# Side-chain substitutions in a minibinder against a putative quinol monooxygenase

## The target surface

The binder covered a patch formed by a short helical segment and its flanking loops on a putative quinol monooxygenase from Mycobacterium malmoense. Proline, leucine and alanine made much of this patch nonpolar, while arginine, threonine and glutamate formed a polar edge. All structures and binding effects described here were computed rather than measured.

Target sequence: MPVTVLLELRLKPEAVPAARDIMRRALQDTRAFAGNLGTDVLVDQDDEAHWIINELWETVEHDEAYRKFRAGEGRLTELPLLLAAPPVKTRYVTTDV

Starting sequence of the 63-residue minibinder: SLEFLNSFEEEVKQKLAYARAEIAKQGAGSPKREELEKLIEFYEAQLEAIRELKAELRAEQQQ

In silico complex, binder last:
Amino acid sequence: MPVTVLLELRLKPEAVPAARDIMRRALQDTRAFAGNLGTDVLVDQDDEAHWIINELWETVEHDEAYRKFRAGEGRLTELPLLLAAPPVKTRYVTTDV
Amino acid sequence: SLEFLNSFEEEVKQKLAYARAEIAKQGAGSPKREELEKLIEFYEAQLEAIRELKAELRAEQQQ
């Protein structure tokens, strides 16, 4: 079953240009990763340093394999230094309403 | 700069120590425990990143 992952990032305001560069490159890998059905970066209209990374995955297992990649070989080492707070990850399934 | 990174590292170490002290006060099942665990993980990742950047800068200054 497809899942949606929302990754909330609260960036330091001065780090926004660097975050754009890092995420542009990182999301190339994300969009090419097995089971990724699409990934968008949503920017809060009232706060350019508040982002939601909206990721769609074919299955929970595909999401989990991607997270393992980011915990190891695909680690984004500098990203934690650009954040004002820990990232928040939430995972959802689509429901019939 | 190395001086900025040293100052930043010290700040993060202090935040990490505070978070670890706070989590030690939490009972099992406390709603604050999960929040503190995520905060500790975040500070640990920041320290690792700072130390890697400092090592890179020192190597560049020795060339």

The binder's second helix made most of the initial contacts. Its L39 and F42 lay against target P86, with F42 also reaching P80, L83 and A85. Binder A45, Q46, A49 and I50 gathered around target P80 and L81, joined by F8 from the first helix, while binder E48 and E52 formed salt bridges with target R75. Each step was compared with the parent sequence, meaning the best design up to that point.

## The nonpolar patch and target R75

In step 1, F42Y+L53V was predicted to bind far worse. Binder F42 had rested on target P80, L83, A85 and P86, whereas L53 had only grazed target E78 and L81. The variant could not be placed reliably. Burying a tyrosine hydroxyl against nonpolar residues may have been costly, but its effect was not separated from that of L53V.

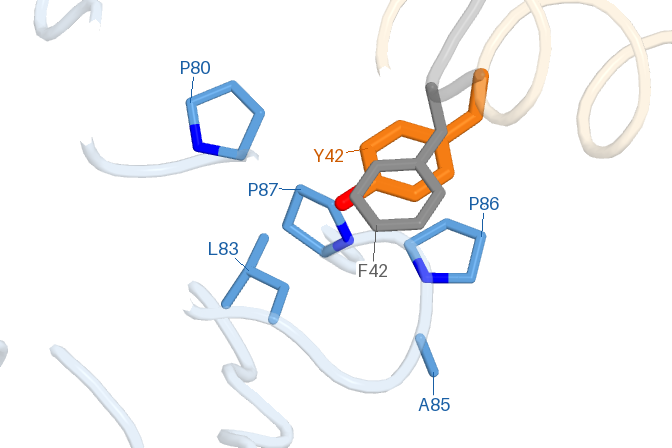
Binder F42Y beside target P80, L83, A85, P86 and P87, with the old side chain gray, the new one orange and target residues blue. Dashes in these pictures mark polar contacts in a single prediction; the text goes by what most predictions agree on, which may be fewer bonds.

K15R+E48D, in step 2, left predicted binding about the same and was not kept. Binder position 15, in the first helix, had no stable target contact with either side chain. The shorter D48 lost the salt bridge and scarcely reached target R75, suggesting that this ion pair contributed little.

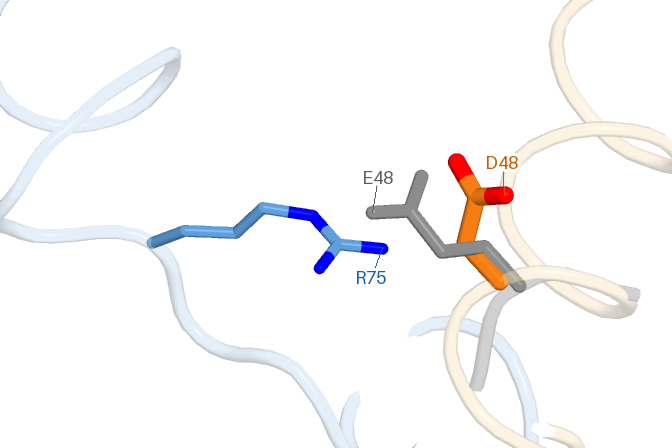
Binder E48D beside target R75.

Step 3, F8I+E48R, also made no appreciable difference to the prediction, and the parent sequence stood. Binder I8 lost the contact that F8 had made with target L81, and R48 put a positive charge near target R75. Binder L53 meanwhile settled against target E78. The expected charge repulsion was apparently tolerated or offset.

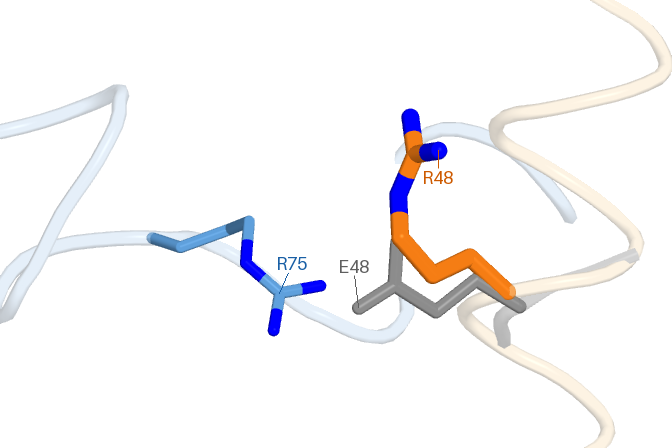
Binder E48R beside target R75.

The Q46F+I50Y variant of step 4 was predicted to bind much worse. Binder Q46 had hydrogen-bonded to the backbone of target P80 and lain against P80 and L81, while I50 also touched L81. No dependable bound arrangement emerged for the variant. Phenylalanine cannot make that hydrogen bond, and the new rings may have crowded the interface, although either substitution could have been responsible.

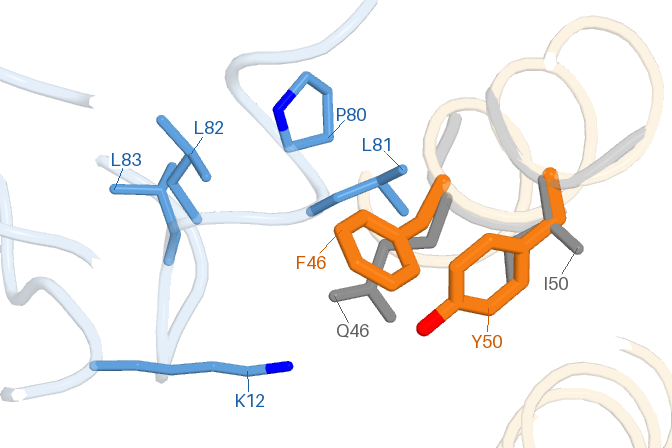
Binder Q46F+I50Y laid onto the parent sequence's pose, with target K12, P80, L81, L82 and L83.

In step 5, F42W alone was predicted to bind far worse. The fit of binder F42 against target P80, L83, A85 and P86 gave way to an uncertain placement. Together with step 1, this suggested that the site suited a plain phenyl ring better than a larger or more polar aromatic group.

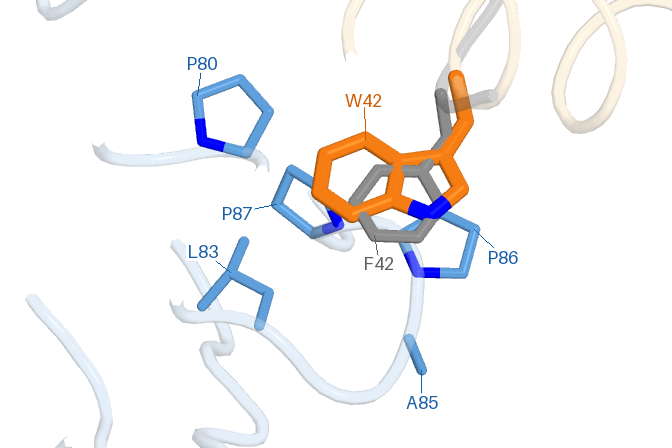
Binder F42W among target P80, L83, A85, P86 and P87.

Step 6 introduced A45G+E52N, which was predicted to bind worse. Binder G45 retained little of alanine's contact with target P80, and N52 lost the salt bridge to target R75. Binder Q46 and A49 also slipped away from target L81 and T77, respectively, although binder F8 gained contact with target K12. Lost charge, reduced packing and glycine's low helix propensity were all plausible causes.

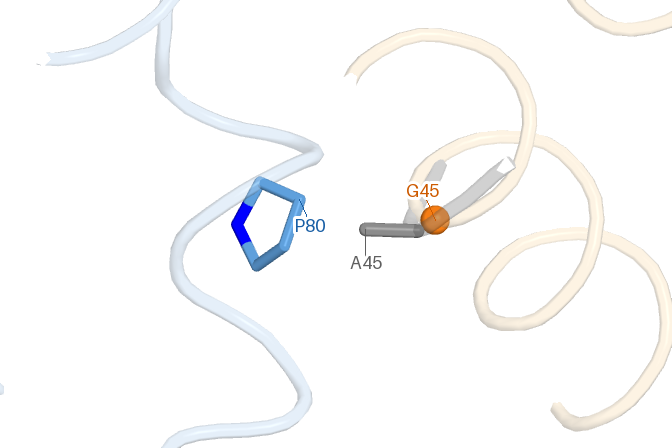
Binder A45G beside target P80.

Predicted binding was essentially unchanged by S7A in step 7, and the substitution was not retained. Neither side chain at this position in the binder's first helix engaged the target consistently.

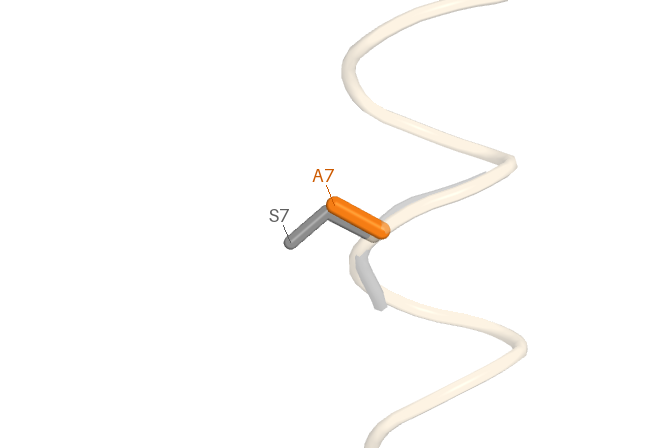
Binder S7A, with no target residue close enough to draw.

With E48Q in step 8, the design was predicted to bind about as well as the parent sequence, which remained in place. Binder Q48 still lay against target R75 but could not form a salt bridge. This isolated change supported the inference that position 48 did not need a negative charge.

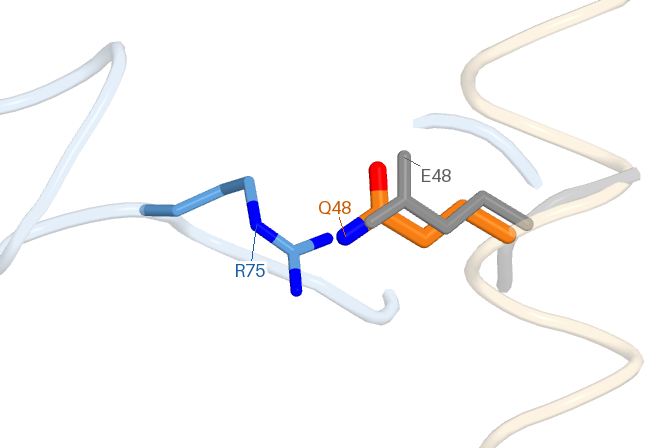
Binder E48Q beside target R75.

## Around target T77, P80 and L81

In step 9, A49S+E56R was predicted to bind better and became the parent sequence. Binder S49 preserved alanine's contacts with target T77 and L81, while adding hydrogen bonds to R75 and the T77 backbone. Binder position 56 had no persistent contact before or after. A small hydroxyl-bearing residue therefore seemed suited to this boundary between polar and nonpolar surface, although A49S was not tested alone.

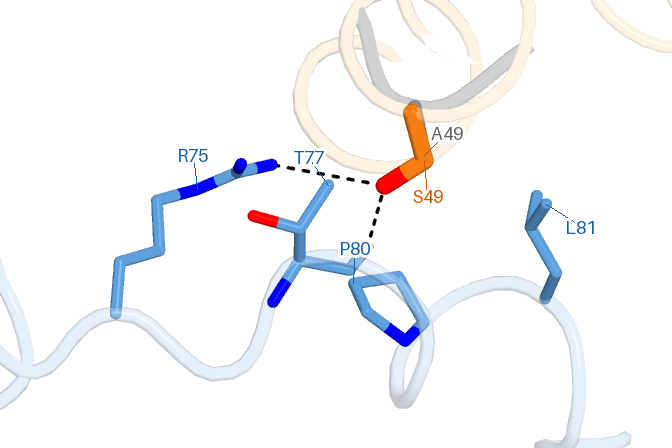
Binder A49S among target R75, T77, P80 and L81.

F42Y+A45E, in step 10, was predicted to bind far worse. Binder A45 had touched target P80 and made a backbone hydrogen bond to R75, while F42 covered the adjoining nonpolar patch. The variant's position on the target was unresolved. Both substitutions brought polar groups toward that patch, a possible penalty that could not be assigned to either alone.

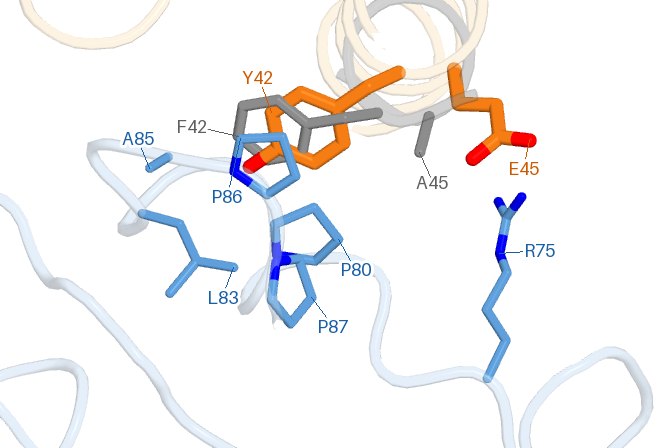
Binder F42Y+A45E with target R75, P80, L83, A85, P86 and P87.

The charge reversal E34K in step 11 had little effect on predicted binding and was set aside. This position on the binder's second helix made no lasting target contact with either charge.

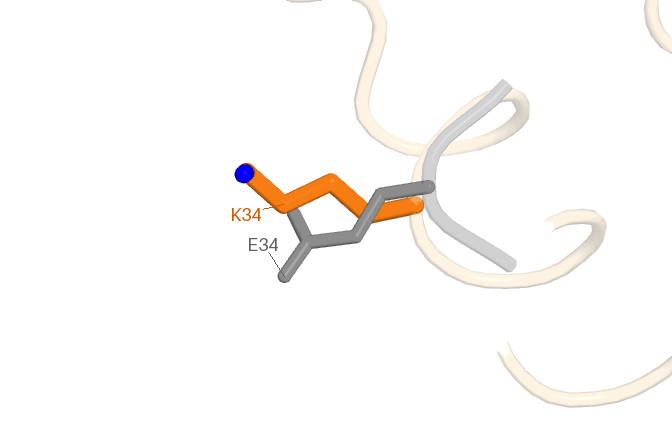
Binder E34K, with no target residue near enough to show.

Step 12 combined F8L+Q26H, which was predicted to bind better, and both substitutions were carried forward. Binder L8 only brushed target L81, where F8 had packed, and binder loop position 26 remained without a stable contact. Binder S49 also lost its packing against target T77. These contacts did not explain the improvement.

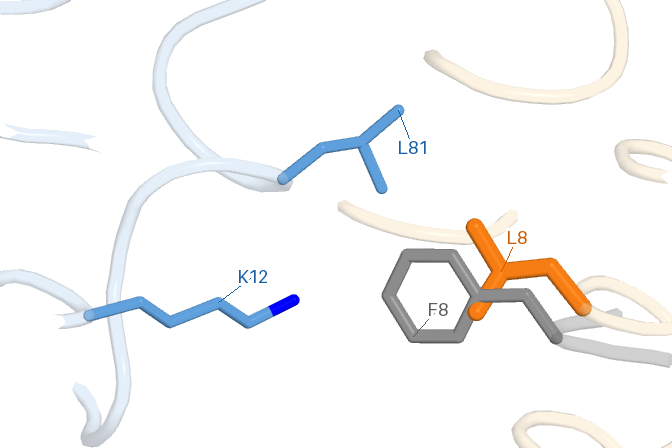
Binder F8L with target K12 and L81.

The A45L+L53W variant of step 13 was predicted to bind much worse. Binder L45 still touched target P80 but lost the backbone hydrogen bond to R75, while W53 lay against target E78 as leucine had. Binder S49 gained contact with target P80 but lost its bond to R75. Binder Q46 also parted from target L81, and binder E52 no longer hydrogen-bonded to target T77. Such scattered changes suggested a shifted helix, which either substitution might have caused.

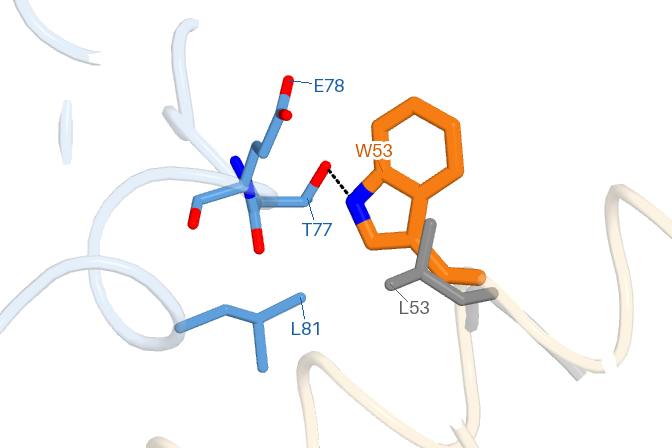
Binder L53W beside target T77, E78 and L81.

In step 14, S49K+E52F was likewise predicted to bind far worse. Binder S49 had hydrogen-bonded to target R75 and the T77 backbone, while E52 had paired with R75 and hydrogen-bonded to T77. The variant yielded no trustworthy complex. A long cation and a nonpolar ring were probably poor replacements in this polar network, though their separate effects were unknown.

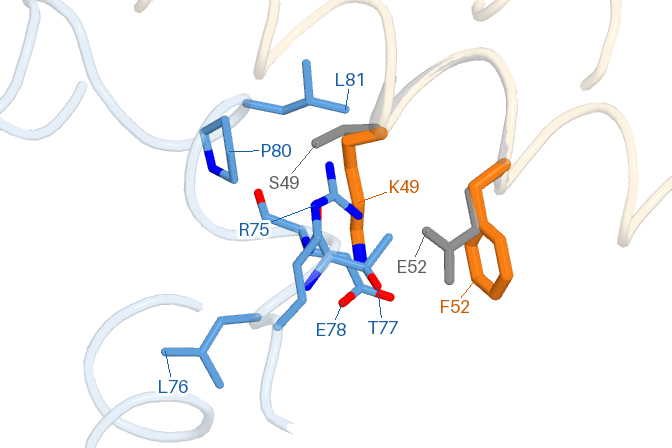
Binder S49K+E52F laid onto the parent sequence's pose, with target R75, L76, T77, E78, P80 and L81.

A45W alone, in step 15, was predicted to bind better and entered the parent sequence. Binder W45 kept the contact with target P80 and extended to L83 and P87. Target R75 lost its hydrogen bonds with binder positions 45 and 49, as well as its packing against E48. Broader nonpolar coverage apparently outweighed these losses, consistent with the tendency of aromatic rings to stack on proline. The earlier glycine, glutamate and leucine offered no such ring, but each had been accompanied by another substitution.

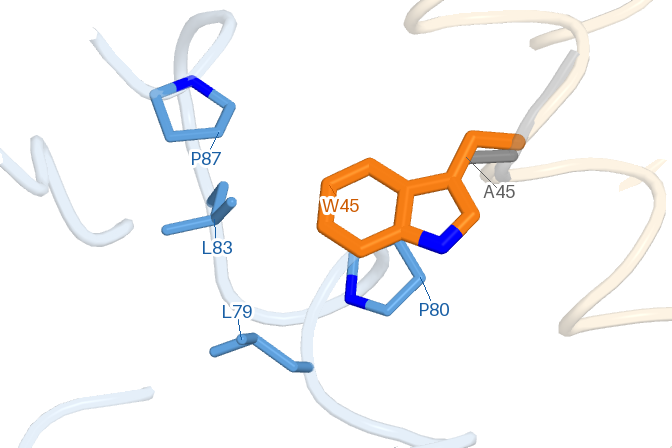
Binder A45W among target L79, P80, L83 and P87.

## The polar edge and the binder's periphery

Step 16 made the conservative substitution E52D, which was predicted to bind worse. Binder D52 kept the salt bridge to target R75 and still touched T77, but lost the hydrogen bond to T77. Binder E48 regained a salt bridge to R75. Charge alone thus seemed insufficient at position 52, where glutamate's extra reach probably mattered.

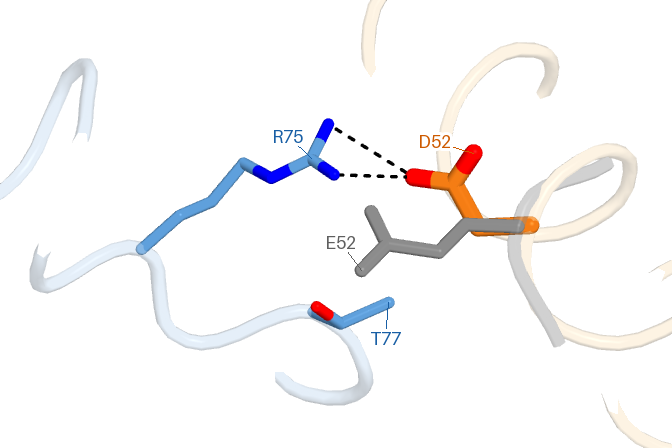
Binder E52D beside target R75 and T77.

For E3A+A28P in step 17, predicted binding was about level with the parent sequence, and neither change was adopted. Binder position 3 in the first helix and position 28 in the loop lacked regular target contacts before and after.

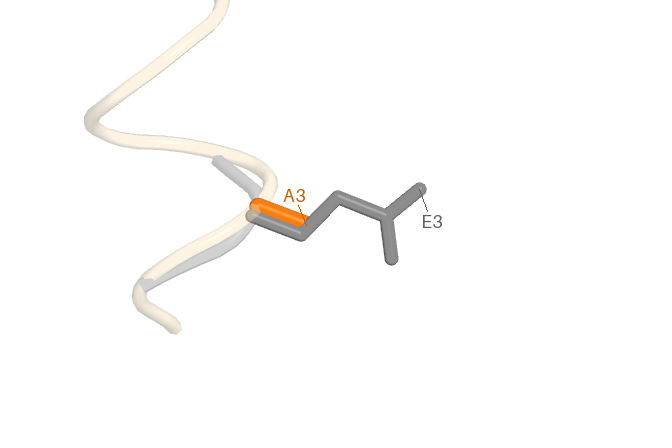
Binder E3A, with no target residue within drawing range.

R20E+K25R, in step 18, also left the prediction much the same and was not kept. Both positions lay in the binder's first helix, and neither the old nor the new residues maintained contact with the target.

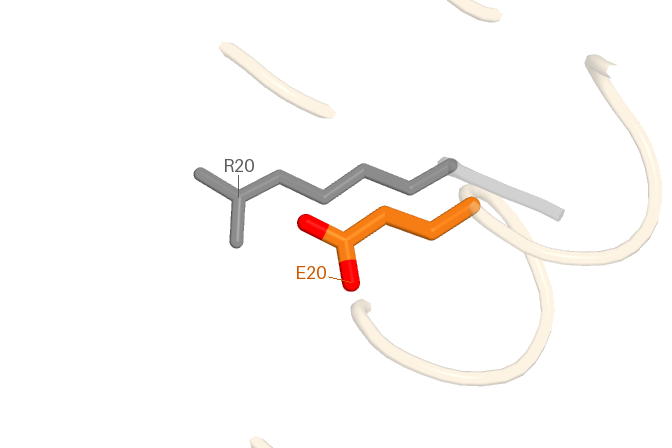
Binder R20E, with no target residue close enough to include.

## The interface as a whole

The best design carried F8L+Q26H+A45W+A49S+E56R and was predicted to bind far better than the starting sequence, with a confidently modelled interface.

Final sequence: SLEFLNSLEEEVKQKLAYARAEIAKHGAGSPKREELEKLIEFYEWQLESIRELKARLRAEQQQ

In this complex, binder L8 rested against target L81, and binder R56 hydrogen-bonded to and lay against target T77. The latter interaction had been absent when R56 was introduced, a further reason not to credit serine alone for step 9.

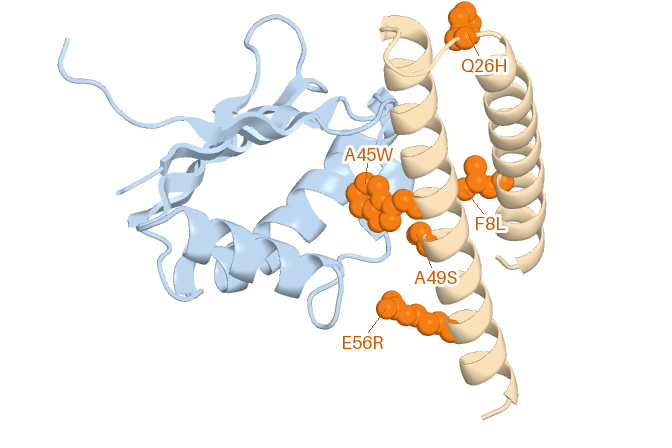
The whole final complex, with the target pale blue, the binder pale orange and side chains that differ from the start as orange spheres.

Overall, the predictions favored a helix that covered the target's nonpolar patch and hydrogen-bonded along its edge. On the nonpolar side, they favored phenylalanine at binder position 42, against target L83 through P87, and tryptophan at 45, across target P80, L83 and P87. Binder L39 and I50 supplied neighboring aliphatic contacts. On the polar side, the favored arrangement had glutamine at binder position 46 and serine at 49 bonding to the target backbone, with glutamate at 52 reaching both target R75 and T77 and arginine at 56 alongside. Single substitutions supported the choices at 42, 45 and 52, whereas those at 46, 49 and 56 rested on paired changes.

Binder position 48 and most tested positions away from the target tolerated change. The predictions argued against enlarging the ring at 42 or shortening the acid at 52 and, less directly, against adding polar groups over the nonpolar patch or replacing the hydrogen-bonding residues at 46, 49 and 52 with bulky side chains.